Client: Which surface of the target does the binder cover? The target is a tetratricopeptide repeat protein from Actinomycetes, possibly one domain of a longer chain, and the binder is a nanobody. Both are numbered straight along the chain shown, not by an antibody scheme.
Target sequence: TRSYLAYWRGQAGDAAGAAAAFEQLLTDRVRVQGEDHPDTLNTRSQLAYWRGQAGDAAGAAAAYEQLLTDQVRVQGEDHPDTLNTRSQLAYWRGQAGDAAGAAAAYEQLLPDQVRVQGEDHPHTLTTRRQLAYWREKARETPRA
Starting binder sequence: EVQLVESGGGLVQAGGSLRLSCVASGIPISGHELAWYRQPPGNERDWVATIVGDETFYADSVKGRFTVSRDNAKNTLYLQMNSLEPEDTATYYCWDYPFQIWGQGTLVTVSS

In silico complex, binder last:
């Protein structure tokens, strides 16, 4: 399948190639299934991820921000895919150099994950670790 | 084409048991994070259980009653549901990471 092949191309170390493949797939999915279809939204998520892995952290964050707006509208604030996108947005903001922004985003996400998914959900546990990491990173770069 | 297909849902009396299956096609599940979610009518999807490698995780509401497992040779994820309660009534979905795809769901109805 095209998404399976694109994903494993990225896992083999060709992040730019993976991003290009997901971009082509996205064009077809928008045409065939429409912009709001779950497969189309998932393809946007994969494309954003691989753009970030290819070195464009700021571009990845921007893409996840746009995706989040559409997922809230189409799927709702508490949908698991919407929560995952908030996590990805926070991560890529941090990778783009905004450690304080990343920490703030994870801080806001954590109570929603606890409420919706519970304390023991693996993604809730990951958010706790990410929040601690980005808080420390924000302290390491105090204003001059 | 990558697909997850749930089955095994149905009508069951409170206190009863069901075993749900989720068969993956077009991808291997070995090494993936696999999860069960449920969506009660008119509500959001709630997390139920996750399996990553040999490690399992459960929502508080199902701990001790539900067991998630997988059979890599059959490319299938399972959810054994025991001591079912009316509050377990929902459409049950399986979910796969890294592809972040959902199955079509299987309806479980628990009558009192």

Consultant: It covers one face made of several helices and the loops beside them. Near the start of the target, Y4 and Y7 form an aromatic patch that takes I27 and P28 from the binder's CDR1 and F99 from its CDR3. In the middle, the target's H79, P80 and D81 meet the framework residue W102. Towards the far end, the target's D120, H121, P122 and H123 meet W47 and K63 from the framework, E33 from CDR1, T50 and F57 from CDR2, and W95 from CDR3. K63 forms a salt bridge with the target's D120. All of this, structures and rankings alike, is computed by a prediction model; no experiment has tested it.

Client: The starting design is the baseline. Does F57L, in CDR2, make the binder–target association less stable?

Consultant: Yes, the association is predicted to become less stable, so the baseline stays. F57 packs on the target's P122. With L57 the model finds no placement it trusts, so the new contacts can't be read. Leucine is smaller and not aromatic, which probably makes it a poorer partner for the proline.

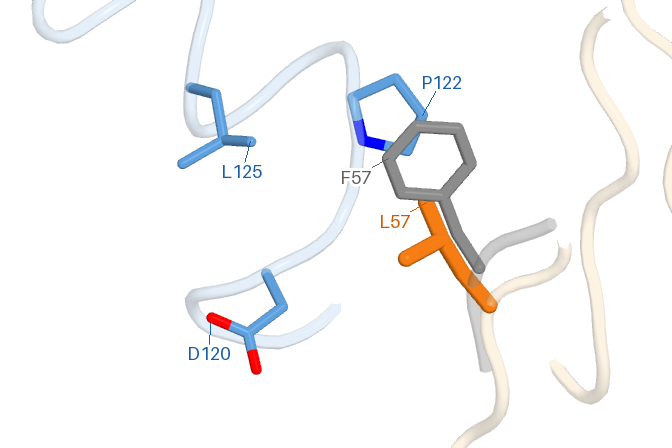
F57L in close-up, with the old side chain in gray, the new one in orange and the target's D120, P122 and L125 in blue. Here and below, any dashes link polar atoms that lie close in one sampled model; the description keeps to bonds found in a majority of the models.

Client: Characterise the effect of W95M, in CDR3, on binding to the target.

Consultant: Favourable: binding is predicted to improve, and M95 joins the baseline. W95 packs on the target's H123, whereas M95 makes only slight contact with D81. The gains lie elsewhere: binder residue Y97 now packs on and hydrogen-bonds to the target's N84, and P28 reaches W8. Perhaps the slimmer methionine leaves its neighbours more room.

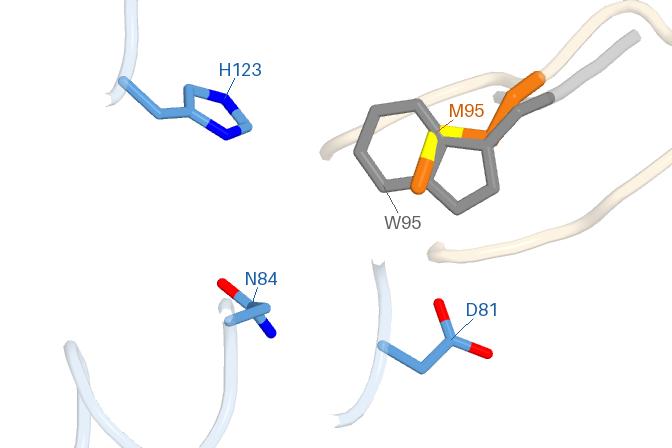
W95M in close-up, with the target's D81, N84 and H123.

Client: Is Q100R, also in CDR3, tolerated without loss of affinity?

Consultant: Yes, and predicted affinity even improves, so R100 is carried forward. Q100 hydrogen-bonds to the target's S45, while R100 packs on N84 instead. Arginine's longer side chain may simply reach further across this polar patch, though one exchanged contact is thin evidence for the gain.

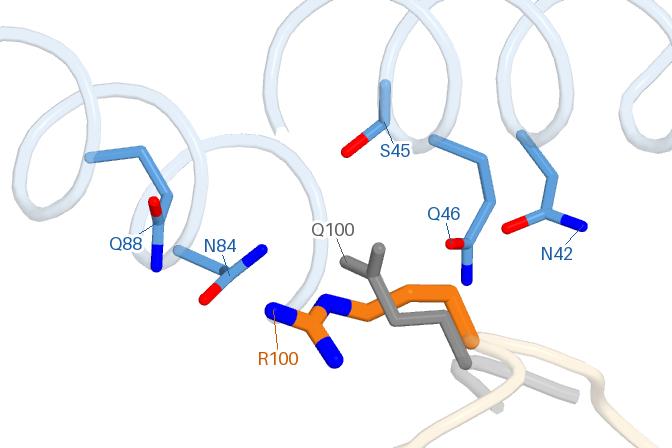
Q100R in close-up, with the target's N42, S45, Q46, N84 and Q88.

Client: We are deciding which designs to keep. Should the P98N variant, changed in the same loop, bind the target worse than the baseline?

Consultant: No, it should bind much better according to the predictions, and N98 enters the baseline. The residue itself hardly changes its contacts: P98 and N98 both just graze the target's Y7 and Q46. Elsewhere, the binder's E1 reaches T1 of the target and pairs with the binder's own R29, H32 packs on the target's Y7, and R100 lets go of N84. Proline is rigid, so its removal may let the loop settle better.

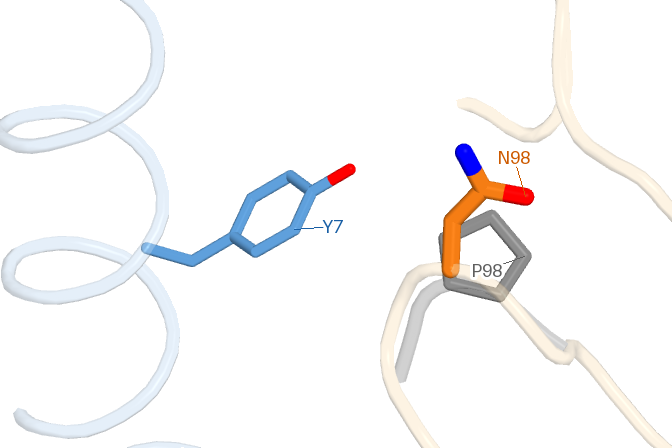
P98N in close-up, with the target's Y7.

Client: Does T50D, in CDR2, make the association less stable?

Consultant: Yes, much less stable by prediction, and the baseline keeps T50. Both T50 and D50 pack on the target's P122, and the binder's Y37 even gains a hydrogen bond to Q117. Against that, H32 loses its packing on the target's Y7, and the E1–R29 pair within the binder breaks. A likely reason is that a charged side chain sits poorly against a nonpolar proline.

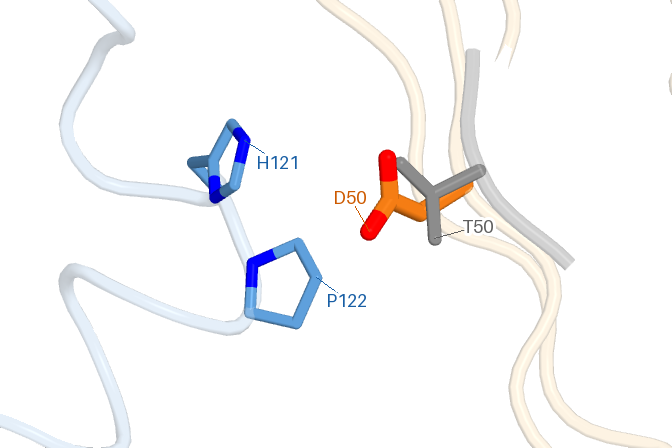
T50D in close-up, with the target's H121 and P122.

Client: Characterise the effect of F99L, in CDR3, on binding.

Consultant: Unfavourable: predicted binding suffers, and F99 stays in the baseline. F99 packs on the target's S3, Y4 and Y7, and its backbone hydrogen-bonds to Q46. L99 keeps only the packing on Y7. P28 also loses its hold on Y4, and H32 its hydrogen bond to Y7. Leucine lacks the flat ring that suits a tyrosine-rich patch, which probably explains much of the loss.

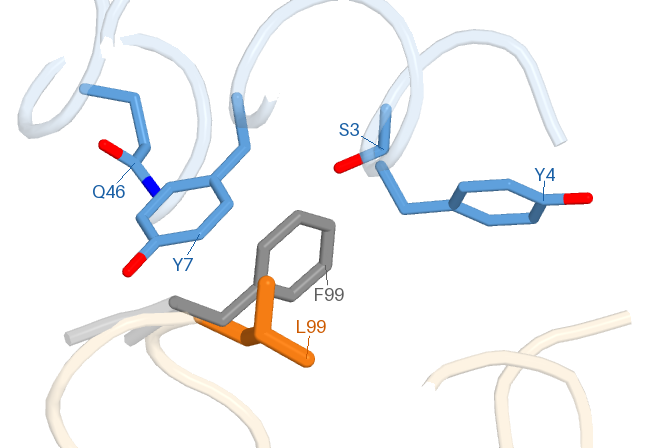
F99L in close-up, with the target's S3, Y4, Y7 and Q46.

Client: Is R100L tolerated without loss of affinity, given that R100 is now in the baseline?

Consultant: Yes, it is tolerated, with predicted affinity about unchanged; the baseline keeps R100. In the current design, R100 packs on the target's N42, S45 and Q46, and hydrogen-bonds to S45. L100 gives up the contacts with S45 but still packs on N42 and Q46. The backbone hydrogen bond to N42 also survives the swap, which may be why so little changes. Arginine's charge therefore doesn't look essential here.

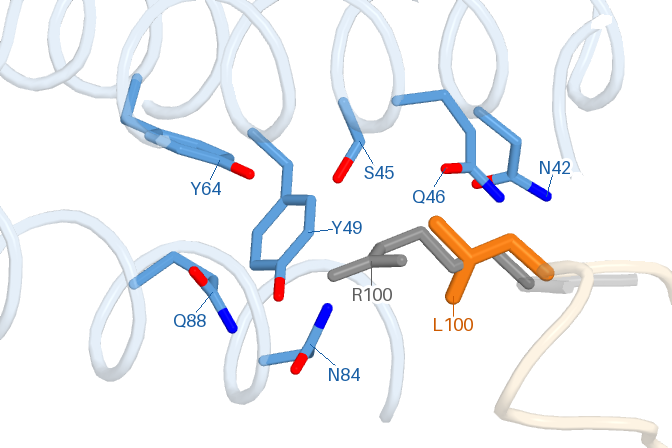
R100L in close-up, with the target's N42, S45, Q46, Y49, Y64, N84 and Q88.

Client: For the same decision on what to keep, should the Y97K variant, in CDR3, bind worse than the baseline?

Consultant: Yes, much worse than the baseline, the model predicts, so Y97 remains. Y97 packs on the target's H123. K97 leaves no dependable pose from which to read contacts. Lysine swaps an aromatic ring for a flexible, charged chain, so the stacking surface offered to the histidine is probably lost.

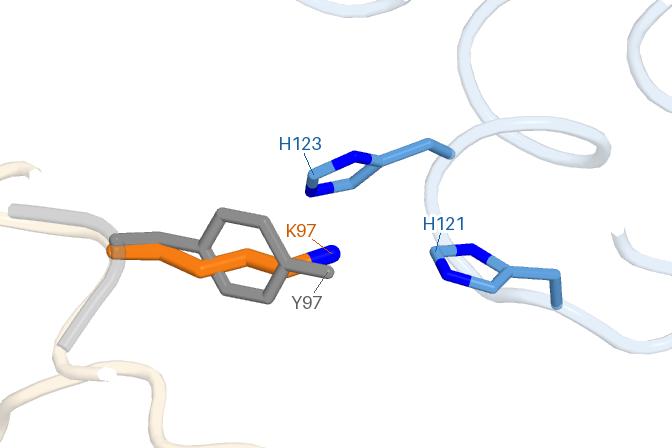
Y97K in close-up, the variant laid onto the earlier design's pose, with the target's H121 and H123.

Client: Arginine is also positive, but its end group is flat. Does Y97R make the association less stable?

Consultant: Yes, the association is predicted to be much less stable, and the baseline is unchanged. Once more Y97's packing on the target's H123 has no reliable replacement, because the pose is uncertain. Arginine's flat end group is evidently no substitute in the model for an aromatic ring; its charge and flexibility are the likely drawbacks.

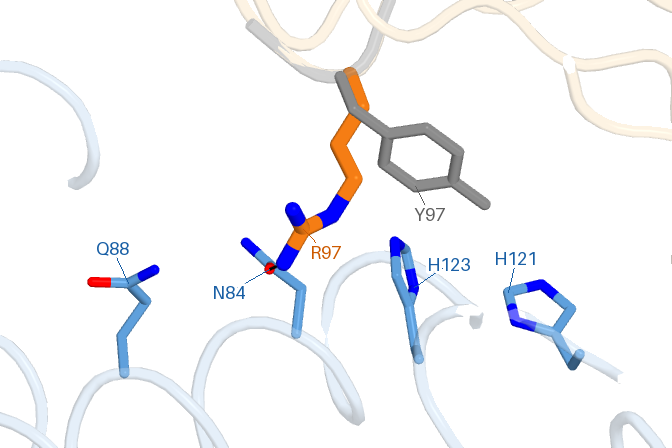
Y97R in close-up, with the target's N84, Q88, H121 and H123.

Client: The baseline has changed since F57L was first tried. Characterise its effect on binding now.

Consultant: Unfavourable: binding is predicted to suffer badly, a larger drop than on the starting design, and F57 stays. F57 still packs on the target's P122, and L57 again gives no trustworthy pose. The same inference holds, that leucine's smaller, non-aromatic side chain covers the proline less well. The contacts don't show why the penalty grows.

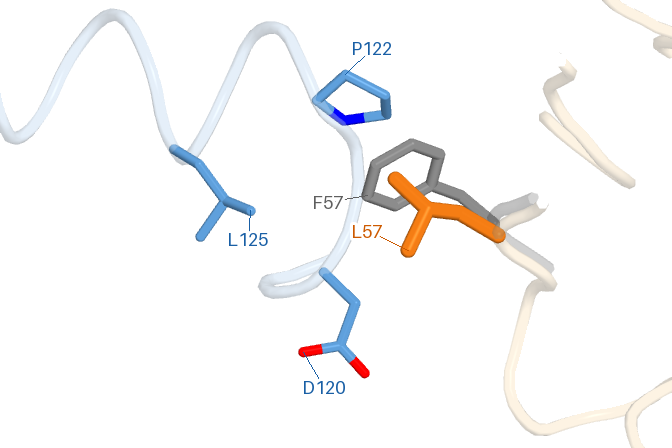
F57L in close-up on the updated baseline, with the target's D120, P122 and L125.

Client: Is N98D, in CDR3, tolerated without loss of affinity?

Consultant: Yes, tolerated, with predicted affinity about the same, and the baseline keeps N98. N98 and D98 each touch the target's Y7 and Q46 only lightly. The two side chains are similar in size, and with so little contact the added negative charge probably has little to act on.

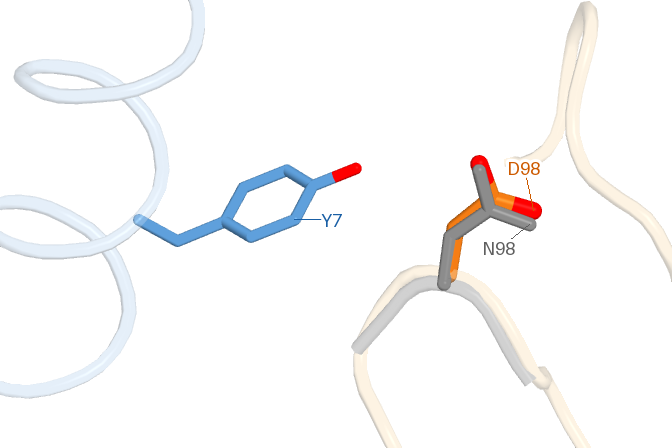
N98D in close-up, with the target's Y7.

Client: Should the G26Q variant, in CDR1, bind worse than the baseline, or is it one to keep?

Consultant: Neither better nor worse: the prediction is about the same as the baseline, which keeps G26. G26 brushes the target's Y4, and Q26 brushes both Y4 and T1. The longer, polar glutamine adds reach but no firm contact, which probably explains the flat result.

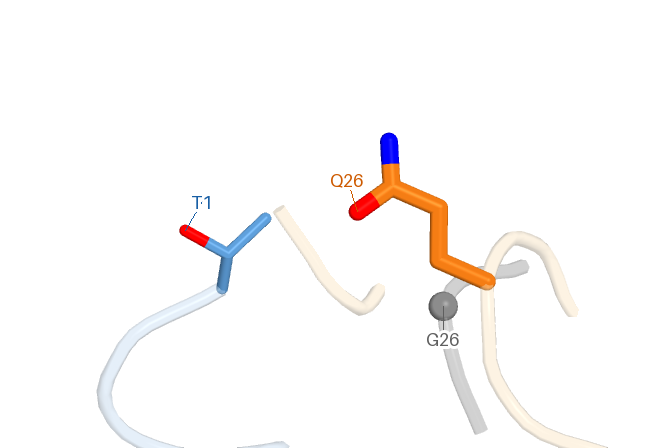
G26Q in close-up, with the target's T1.

Client: Does F99W, in CDR3, make the association less stable?

Consultant: No, predicted stability is about the same, and F99 stays in the baseline. W99 keeps everything F99 has: packing on the target's S3, Y4 and Y7, and the backbone hydrogen bond to Q46. Around it, P28 shifts from the target's Y4 to W8, and the binder's internal E1–R29 pair is lost. Both side chains are aromatic, which seems to be what this patch asks for.

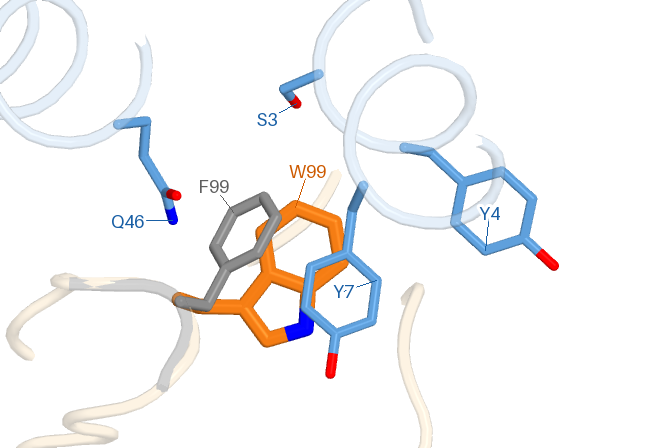
F99W in close-up, with the target's S3, Y4, Y7 and Q46.

Client: Characterise the effect of Y97W, in CDR3, on binding.

Consultant: Favourable: predicted binding improves, and W97 joins the baseline. Y97 packs on the target's H123 alone, while W97 packs on P80, N84 and H123. There are costs: E33 no longer packs on H123, P28 trades Y4 for W8, and the E1–R29 pair goes. Tryptophan's larger aromatic surface probably outweighs them by bridging two parts of the target.

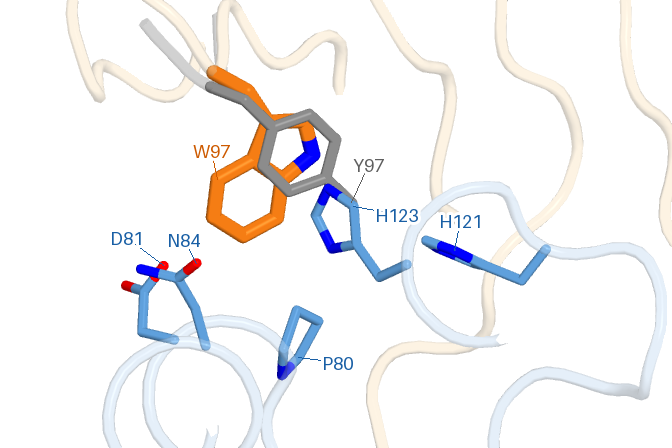
Y97W in close-up, with the target's P80, D81, N84, H121 and H123.

Client: Is E33F, in CDR1, tolerated without loss of affinity?

Consultant: No, a large loss of affinity is predicted, and the baseline keeps E33. E33 hydrogen-bonds to the target's H123. F33 yields no pose worth reading, but phenylalanine's side chain cannot form that hydrogen bond, which is the likeliest reason for the drop.

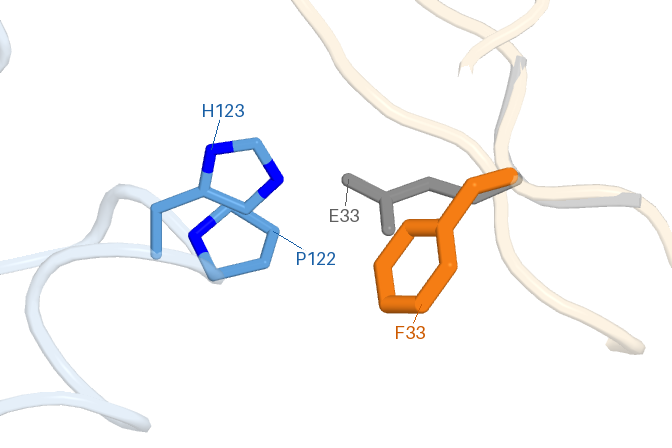
E33F in close-up, the variant laid onto the earlier design's pose, with the target's P122 and H123.

Client: Should the F57D variant, in CDR2, bind worse than the baseline?

Consultant: Yes, much worse by prediction, so F57 stays. F57 now packs on the target's P122 and L125, and D57 has no confident placement to compare. A small, charged side chain is probably a poor match for two nonpolar residues.

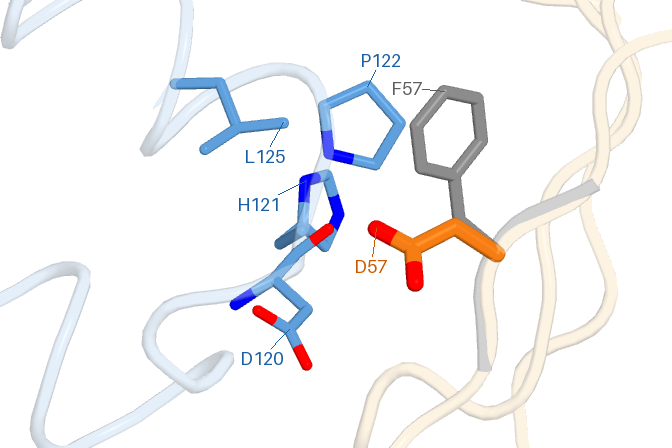
F57D in close-up, the variant laid onto the earlier design's pose, with the target's D120, H121, P122 and L125.

Client: Which design is the overall best?

Consultant: The baseline carrying W95M, Q100R, P98N and Y97W, predicted to bind far better than the starting design.
Final binder sequence: EVQLVESGGGLVQAGGSLRLSCVASGIPISGHELAWYRQPPGNERDWVATIVGDETFYADSVKGRFTVSRDNAKNTLYLQMNSLEPEDTATYYCMDWNFRIWGQGTLVTVSS

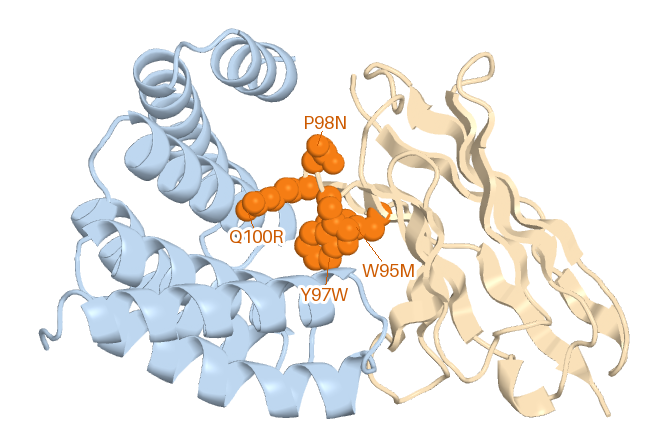
The whole final complex, target in pale blue and binder in pale orange, with the side chains changed by W95M, Y97W, P98N and Q100R as orange spheres.

Client: What does this target want from a binder?

Consultant: The predictions favor aromatic side chains at three binder positions. At 57, phenylalanine covers the target's P122 and L125, and neither leucine nor aspartate replaces it. At 99, phenylalanine and tryptophan serve the Y4–Y7 patch equally well, while leucine is worse. At 97, tryptophan beats tyrosine by spanning P80, N84 and H123, and lysine and arginine are to be avoided.

Position 33 wants glutamate, for its hydrogen bond to the target's H123; phenylalanine fails there. Position 50, against P122, favors the small, uncharged threonine over aspartate.

Other positions are looser. At 98, asparagine is far better than proline and aspartate about matches asparagine, so avoiding proline seems to matter most. At 100, arginine improves on glutamine, but leucine does about as well as arginine, so charge isn't a firm requirement. At 95, methionine is preferred to tryptophan, for reasons the contacts only hint at. Position 26 accepts glycine or glutamine.

The framework residues W47, K63 and W102 also hold modelled contacts, but no substitution tests them, so keeping them is a cautious choice, not a demonstrated need.